Scientist: The target is the bacterial small ribosomal subunit protein uS15: MLDKKKKQQLIQKFKTHANDTGSPEIQIAILTEEIKELTEHLKGHKKDYSSRRGLIRKVSLRKRLLRYLEKENLESFDTIVKRLKIKITKRKEIEDELEPLPTEREETESDKQTTEE

The starting design is a 94-residue minibinder: SEESKKLAIKIIKFYREFVDFILKFLKENNYEESVIEIVKGMRKAKNDPEDYLNLFDVVEKLAKENKGNEDFKKSLQKYMIKLTDLIIKYEMED

Structure prediction before any mutation:
Amino acid sequence: MLDKKKKQQLIQKFKTHANDTGSPEIQIAILTEEIKELTEHLKGHKKDYSSRRGLIRKVSLRKRLLRYLEKENLESFDTIVKRLKIKITKRKEIEDELEPLPTEREETESDKQTTEE
Amino acid sequence: SEESKKLAIKIIKFYREFVDFILKFLKENNYEESVIEIVKGMRKAKNDPEDYLNLFDVVEKLAKENKGNEDFKKSLQKYMIKLTDLIIKYEMED
Repeated sequence: MLDKKKKQQLIQKFKTHANDTGSPEIQIAILTEEIKELTEHLKGHKKDYSSRRGLIRKVSLRKRLLRYLEKENLESFDTIVKRLKIKITKRKEIEDELEPLPTEREETESDKQTTEE
Repeated sequence: SEESKKLAIKIIKFYREFVDFILKFLKENNYEESVIEIVKGMRKAKNDPEDYLNLFDVVEKLAKENKGNEDFKKSLQKYMIKLTDLIIKYEMED
């Protein structure tokens, strides 16, 4: 869990206006640091399944906030992804590797979607 | 970014292996078809952390329903660790 001082530093660094304490940009920054801290914790505690699930939950929430920000403010989205070095791998970049054609796998109508995830 | 792409593919392939392991267990233990179809649909998910959370919910429920099956629970744990380790590696690669 982030200490109070580090959380306040992130708020000041990523605020979008003087009184901003909860914008998507701030939340994304806090989640990114929390993901880093939880990752370090897990290096020494591999069987902490609760923390593993918690880390994945934070990654999921961050991705949801990023999708929201991309829709509402593309410039801010591009800026924060670059500043925080967040990985964005679009489905179309990997689709050919995942769908080796002539297979007896089920119909894959949903696999033909090229939406970002 | 080539390394990130390769890792994303590895995660999805391993996720599918995990789902296939669960499907085999469900079929061998005569679970209701409605349950099997839900898990079968999960195999089509792609590179979305929310899909992994949905799988973890299924895993938790199955472990609870099968407390007496220690081998199954250990297998679920091994898959969980490997999948999450891959996801963590992907998130931390620069």

How does it sit?

Colleague: Binder helices 3 and 4 lie against a helical target surface where L55, I56 and V59 sit among arginines. Helix 1 reaches target I94, E97 and L98. All structures and binding effects here are computed, not measured.

Scientist: What about K5->I in helix 1, D48->W in a loop and I81->F in helix 4?

Colleague: K5 hydrogen-bonds to target E93's backbone, D48 forms a salt bridge with target R67, and I81 touches target Y49. The mutant is predicted to bind more weakly. F81 adds contact with target R52, but the binder shifts and both polar links disappear, which may outweigh that gain.

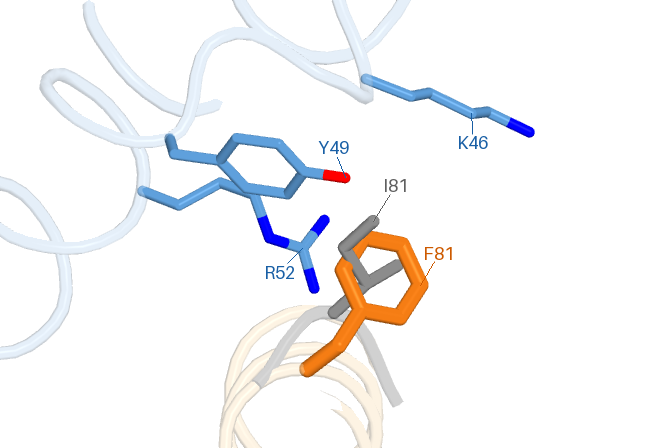
I81->F near target K46, Y49 and R52, with the old side chain gray, the new one orange and target residues blue. Throughout, dashed lines are the polar contacts of just the one model drawn; the discussion ignores those that don't recur across predictions.

Scientist: And R16->H in helix 1, K46->D in a loop and L53->H in helix 3?

Colleague: R16 grazes target L98, K46 sits beside positively charged target R91, and L53 covers target I56, R57 and S60. Predicted binding is about the same. D46 pairs with R91, while H53 keeps only R57, so better charge matching may offset lost packing.

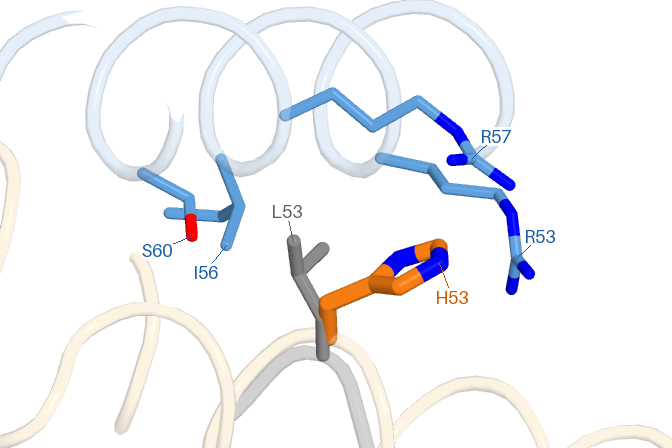
L53->H with target R53, I56, R57 and S60.

Scientist: What does Q77->R do in helix 4?

Colleague: Q77 rests against target Y49. The mutation is predicted to be harmless. Arginine rests there too, apparently gaining nothing from its charge.

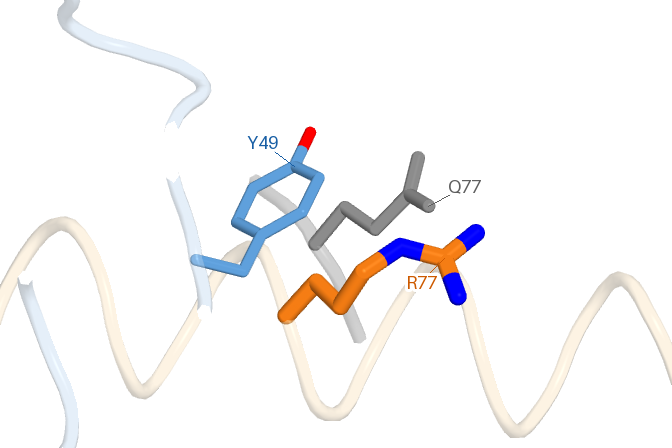
Q77->R beside target Y49.

Scientist: And D85->N, further along that helix?

Colleague: D85 makes a salt bridge with target R52. The modelled interaction holds steady. Asparagine hydrogen-bonds to the same arginine, suggesting a neutral partner suffices.

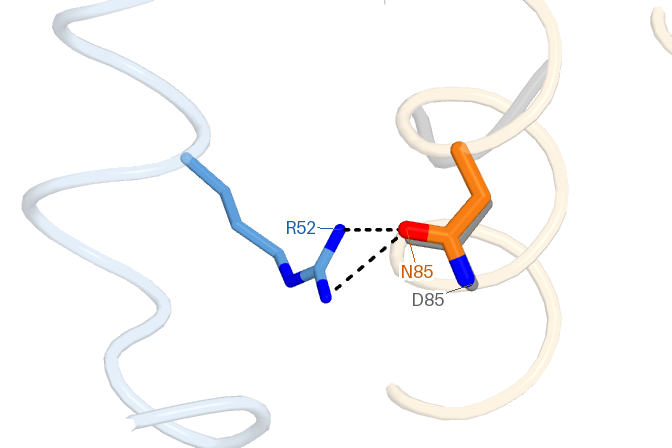
D85->N beside target R52.

Scientist: What about I88->M, also in helix 4?

Colleague: I88 nestles against target T39 and L55. The modelled interaction gets stronger, and this mutant becomes the parent. Methionine keeps both contacts and adds target L42, probably because its longer, flexible side chain reaches further into this largely nonpolar patch.

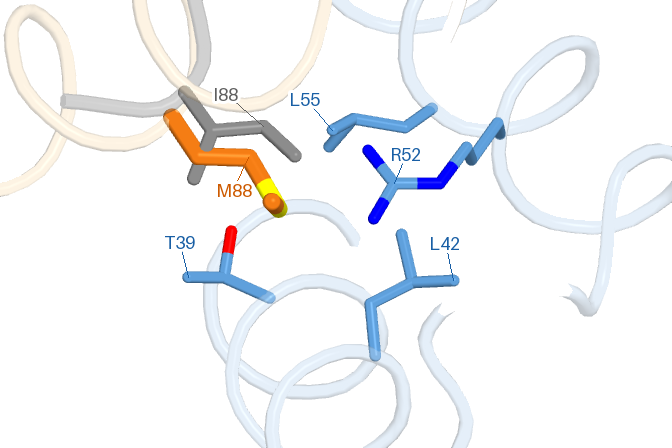
I88->M with target T39, L42, R52 and L55.

Scientist: And E91->Y, one turn along?

Colleague: E91 touches target V59 and forms a salt bridge with target R62. This mutant is predicted to bind far more weakly. Tyrosine retains V59 but cannot replace the charge pair, a likely cause. Binder T84 and M88 also lose some packing.

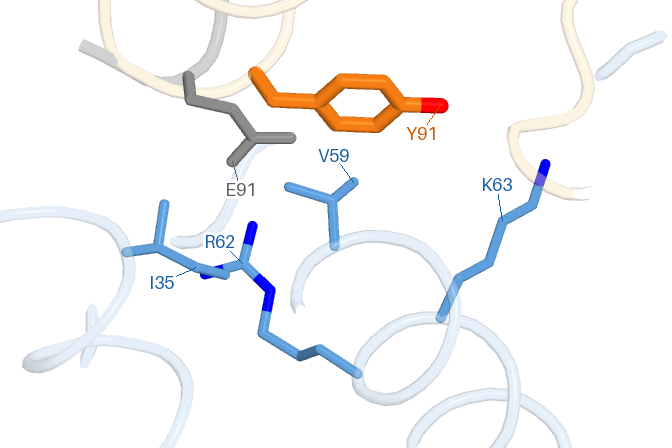
E91->Y with target I35, V59, R62 and K63.

Scientist: How does the loop mutation N47->Y fare?

Colleague: N47 only brushes target K63 and R91. Predicted binding hardly changes. Y47 meets target T89 and I94 and makes a backbone hydrogen bond with K63; the contacts don't explain why that brings no benefit.

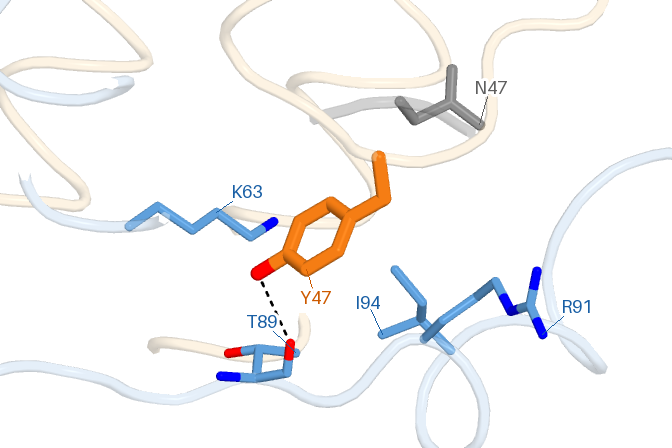
N47->Y with target K63, T89, R91 and I94.

Scientist: What about K44->H in helix 2, with Q77->W and T84->E in helix 4?

Colleague: K44 touches target L101 and T103, and Q77 touches target Y49. T84 lies against target I56 and R52, hydrogen-bonding to the latter. The modelled interaction gets much weaker, although E84 forms salt bridges with target R52 and R53. W77 keeps Y49, while H44 scarcely reaches L101. Lost packing or a charge crowded beside I56 could be responsible, but neither is isolated.

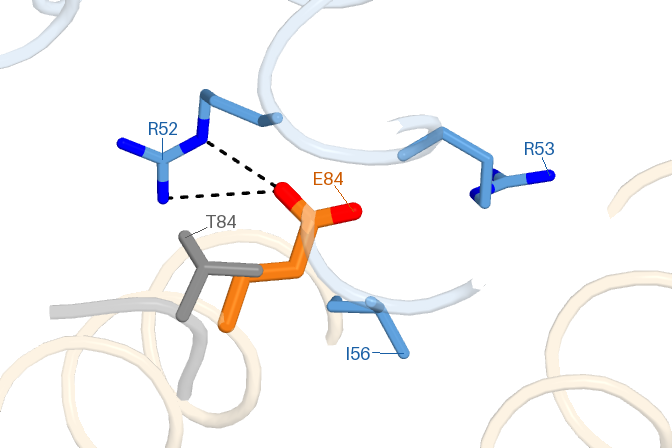
T84->E with target R52, R53 and I56.

Scientist: And E50->Q in helix 3, with T84->A and Y90->D in helix 4?

Colleague: E50 has a backbone hydrogen bond with target S60, and T84 bonds to target R52. Y90 lies against target K87 and T89, hydrogen-bonding to T89. The combination is predicted to be very harmful. Those bonds vanish, and D90 has only a backbone bond to K87, though A84 still packs. Losing the ring and polar links together probably loosens the interface.

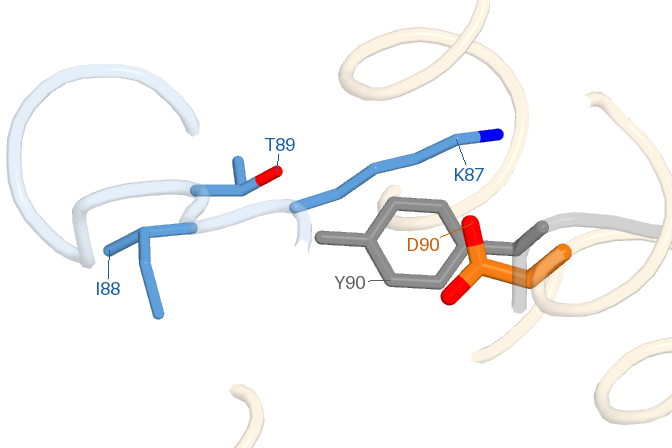
Y90->D with target K87, I88 and T89.

Scientist: What does E33->K do in helix 2?

Colleague: E33 has no lasting contact with the target. The charge reversal is predicted to be harmless. Lysine makes none either, so the position is probably too remote to matter.

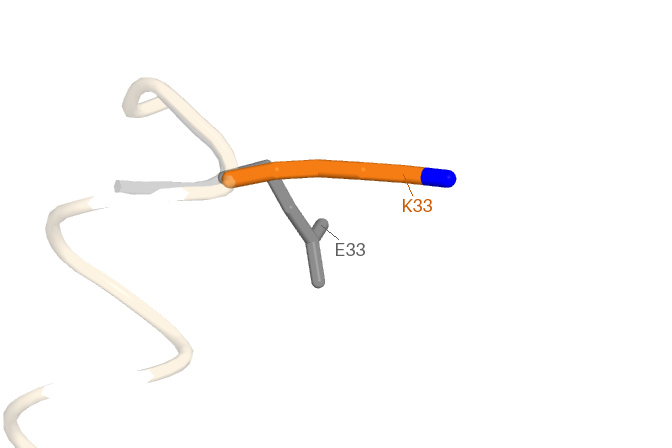
E33->K, with no target residue close enough to draw.

Scientist: How about K5->T, K46->Y and E50->H?

Colleague: In the parent, K5 touches target I94, K46 skims target R91, and E50 has its backbone bond with target S60. The modelled interaction stays much the same. Y46 packs against target R91, I94 and L98 and bonds to target E95's backbone. T5 and H50 make only glancing contact, perhaps cancelling that gain.

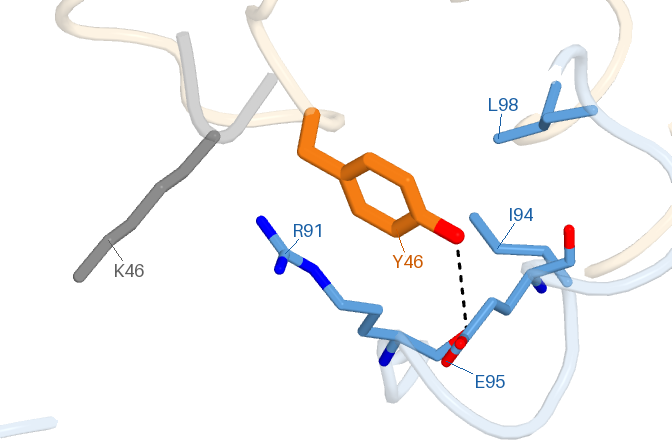
K46->Y with target R91, I94, E95 and L98.

Scientist: And S4->T, R43->F and E60->Y, in helices 1, 2 and 3?

Colleague: S4 grazes target K87 and T89, R43 touches target P102, and E60 pairs with target R53. Weaker binding is predicted. T4 meets K87 and F43 meets target L101, but Y60 has no stable partner. The missing salt bridge may contribute, as may binder F56 and I87 losing contact with target I56.

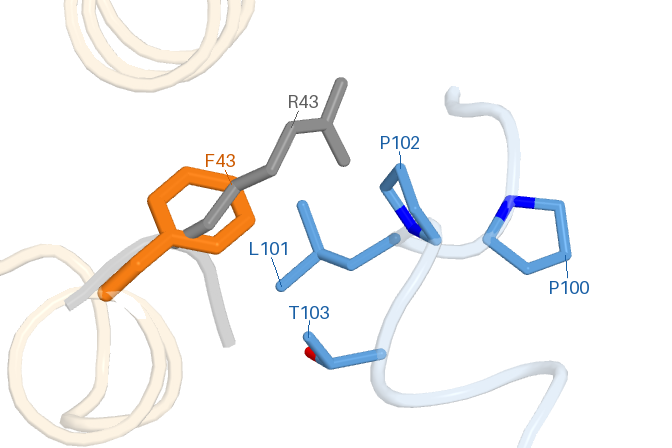
R43->F with target P100, L101, P102 and T103.

Scientist: What about D48->Q, with Y90->Q and M92->S near the end of helix 4?

Colleague: D48 pairs with target R67, Y90 holds target K87 and T89, and M92 lies against target K36 and T39. The modelled interaction gets weaker. Q48 hydrogen-bonds to target K63 and R67, but Q90 and S92 disengage, suggesting the helix end loses useful packing.

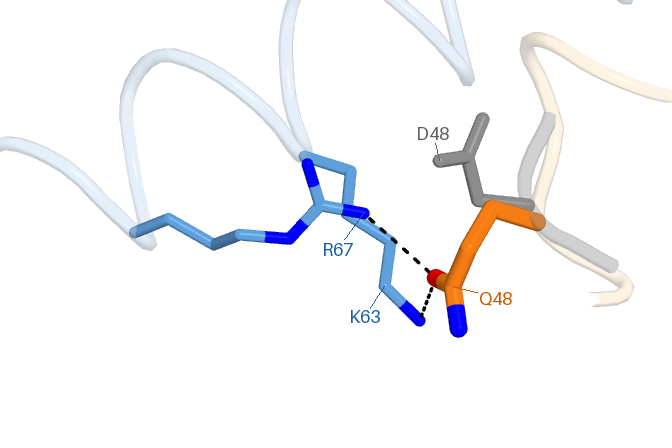
D48->Q with target K63 and R67.

Scientist: And I12->V in helix 1, E60->D, and E93->A in the binder's tail?

Colleague: I12 touches target L98, E60 pairs with target R53, and binder E93 has a backbone bond with target K87. This mutant is predicted to bind more tightly and becomes the parent. All those contacts persist, while binder E50 gains a salt bridge with target R64 and binder E91 a backbone bond with K87. Shorter side chains may let the binder settle better, but no single mutation can take the credit.

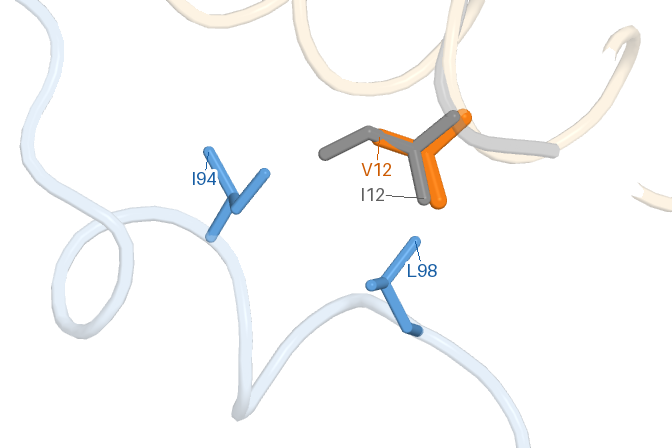
I12->V with target I94 and L98.

Scientist: What does N47->Y do in this parent?

Colleague: Here N47 has a backbone hydrogen bond with target K63. The mutation is again predicted to be harmless. Tyrosine keeps that bond and adds target I94, a contact that seems to count for little.

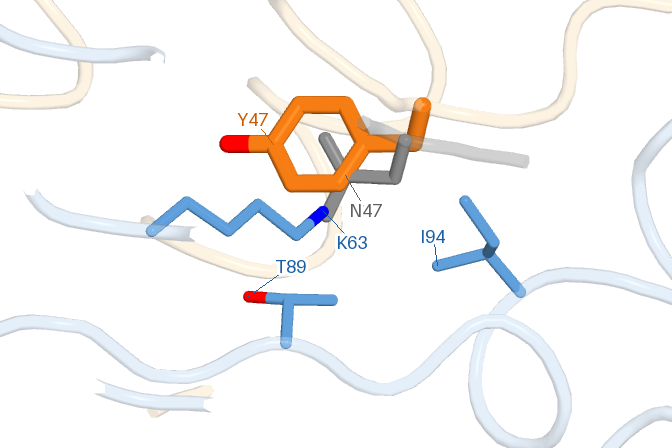
N47->Y with target K63, T89 and I94.

Scientist: How about R16->T, F56->H in helix 3, and Y90->N?

Colleague: R16 touches target L98, F56 covers target R53 and I56, and Y90 holds target K87 and T89. Predicted binding is far weaker. T16 loses contact, H56 keeps only R53, and N90 hardly reaches K87. Binder L53 also leaves I56, so packing lost at several sites is the likely cause.

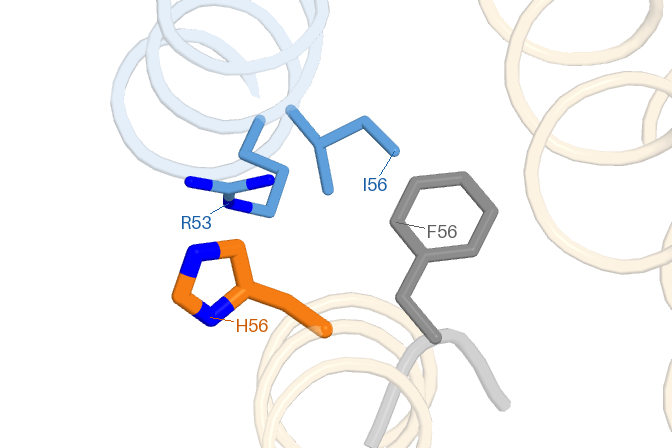
F56->H with target R53 and I56.

Scientist: And E37->K in helix 2?

Colleague: E37 has no consistent partner on the target. The modelled interaction is essentially unchanged, presumably because lysine finds none either.

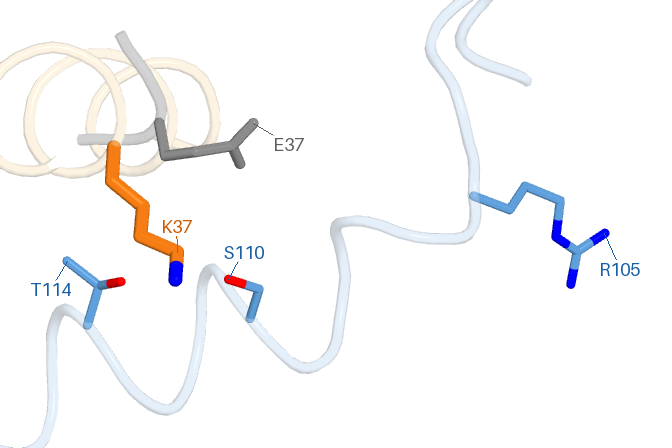
E37->K with target R105, S110 and T114.

Scientist: What about N47->Y, E50->F and Y90->F together?

Colleague: N47 has its backbone bond with target K63, E50 bonds to target S60 and R64, and Y90 holds target K87 and T89. The set is predicted to be harmless. The binder shifts, leaving Y47 brushing target R91, F50 against T89 and F90 against K87. Aromatic packing may compensate for the lost polar bonds, though the shift makes that uncertain.

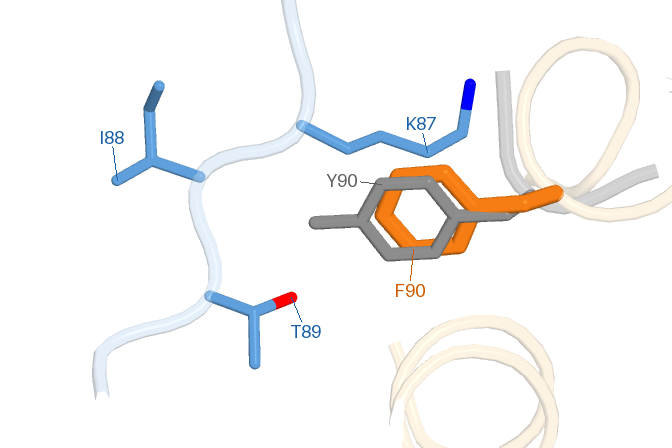
Y90->F with target K87, I88 and T89.

Scientist: Which design comes out best overall?

Colleague: The one carrying I12->V, E60->D, I88->M and E93->A, which is predicted to bind far more tightly than the starting design: SEESKKLAIKIVKFYREFVDFILKFLKENNYEESVIEIVKGMRKAKNDPEDYLNLFDVVDKLAKENKGNEDFKKSLQKYMIKLTDLIMKYEMAD

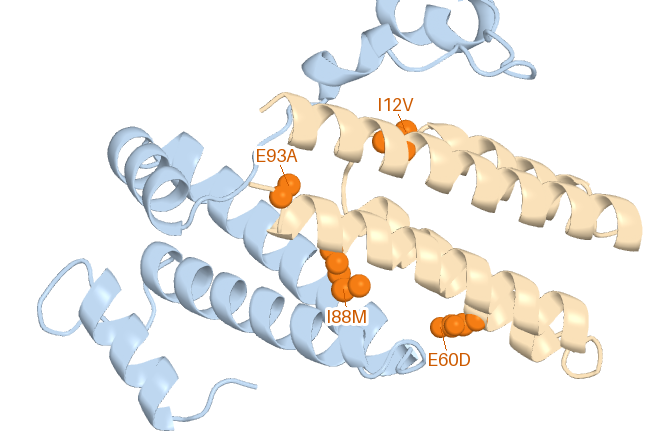
The final complex, with the target pale blue, the binder pale orange and side chains that differ from the start as orange spheres.

Scientist: So what does this target want from a binder?

Colleague: The predictions favor nonpolar packing bordered by acidic side chains. Binder L53, F56, T84 and I87 cover target I56, and methionine at 88 reaches target T39, L42 and L55. Around them, the models favor glutamate at binder 91 for target R62 and an acid at 60 for target R53, while 85 accepts aspartate or asparagine opposite target R52. Binder 90 appears to suit an aromatic ring, and nonpolar residues at 9 and 12 meet target I94 and L98.

The clearest thing to avoid is trading binder E91 for tyrosine. Combined mutations also argue, less directly, against uncovering target I56, replacing binder T84 or putting smaller polar residues at binder 90. Extra contacts from tyrosine at binder 47, and charge reversals at 33 or 37, bring no predicted gain.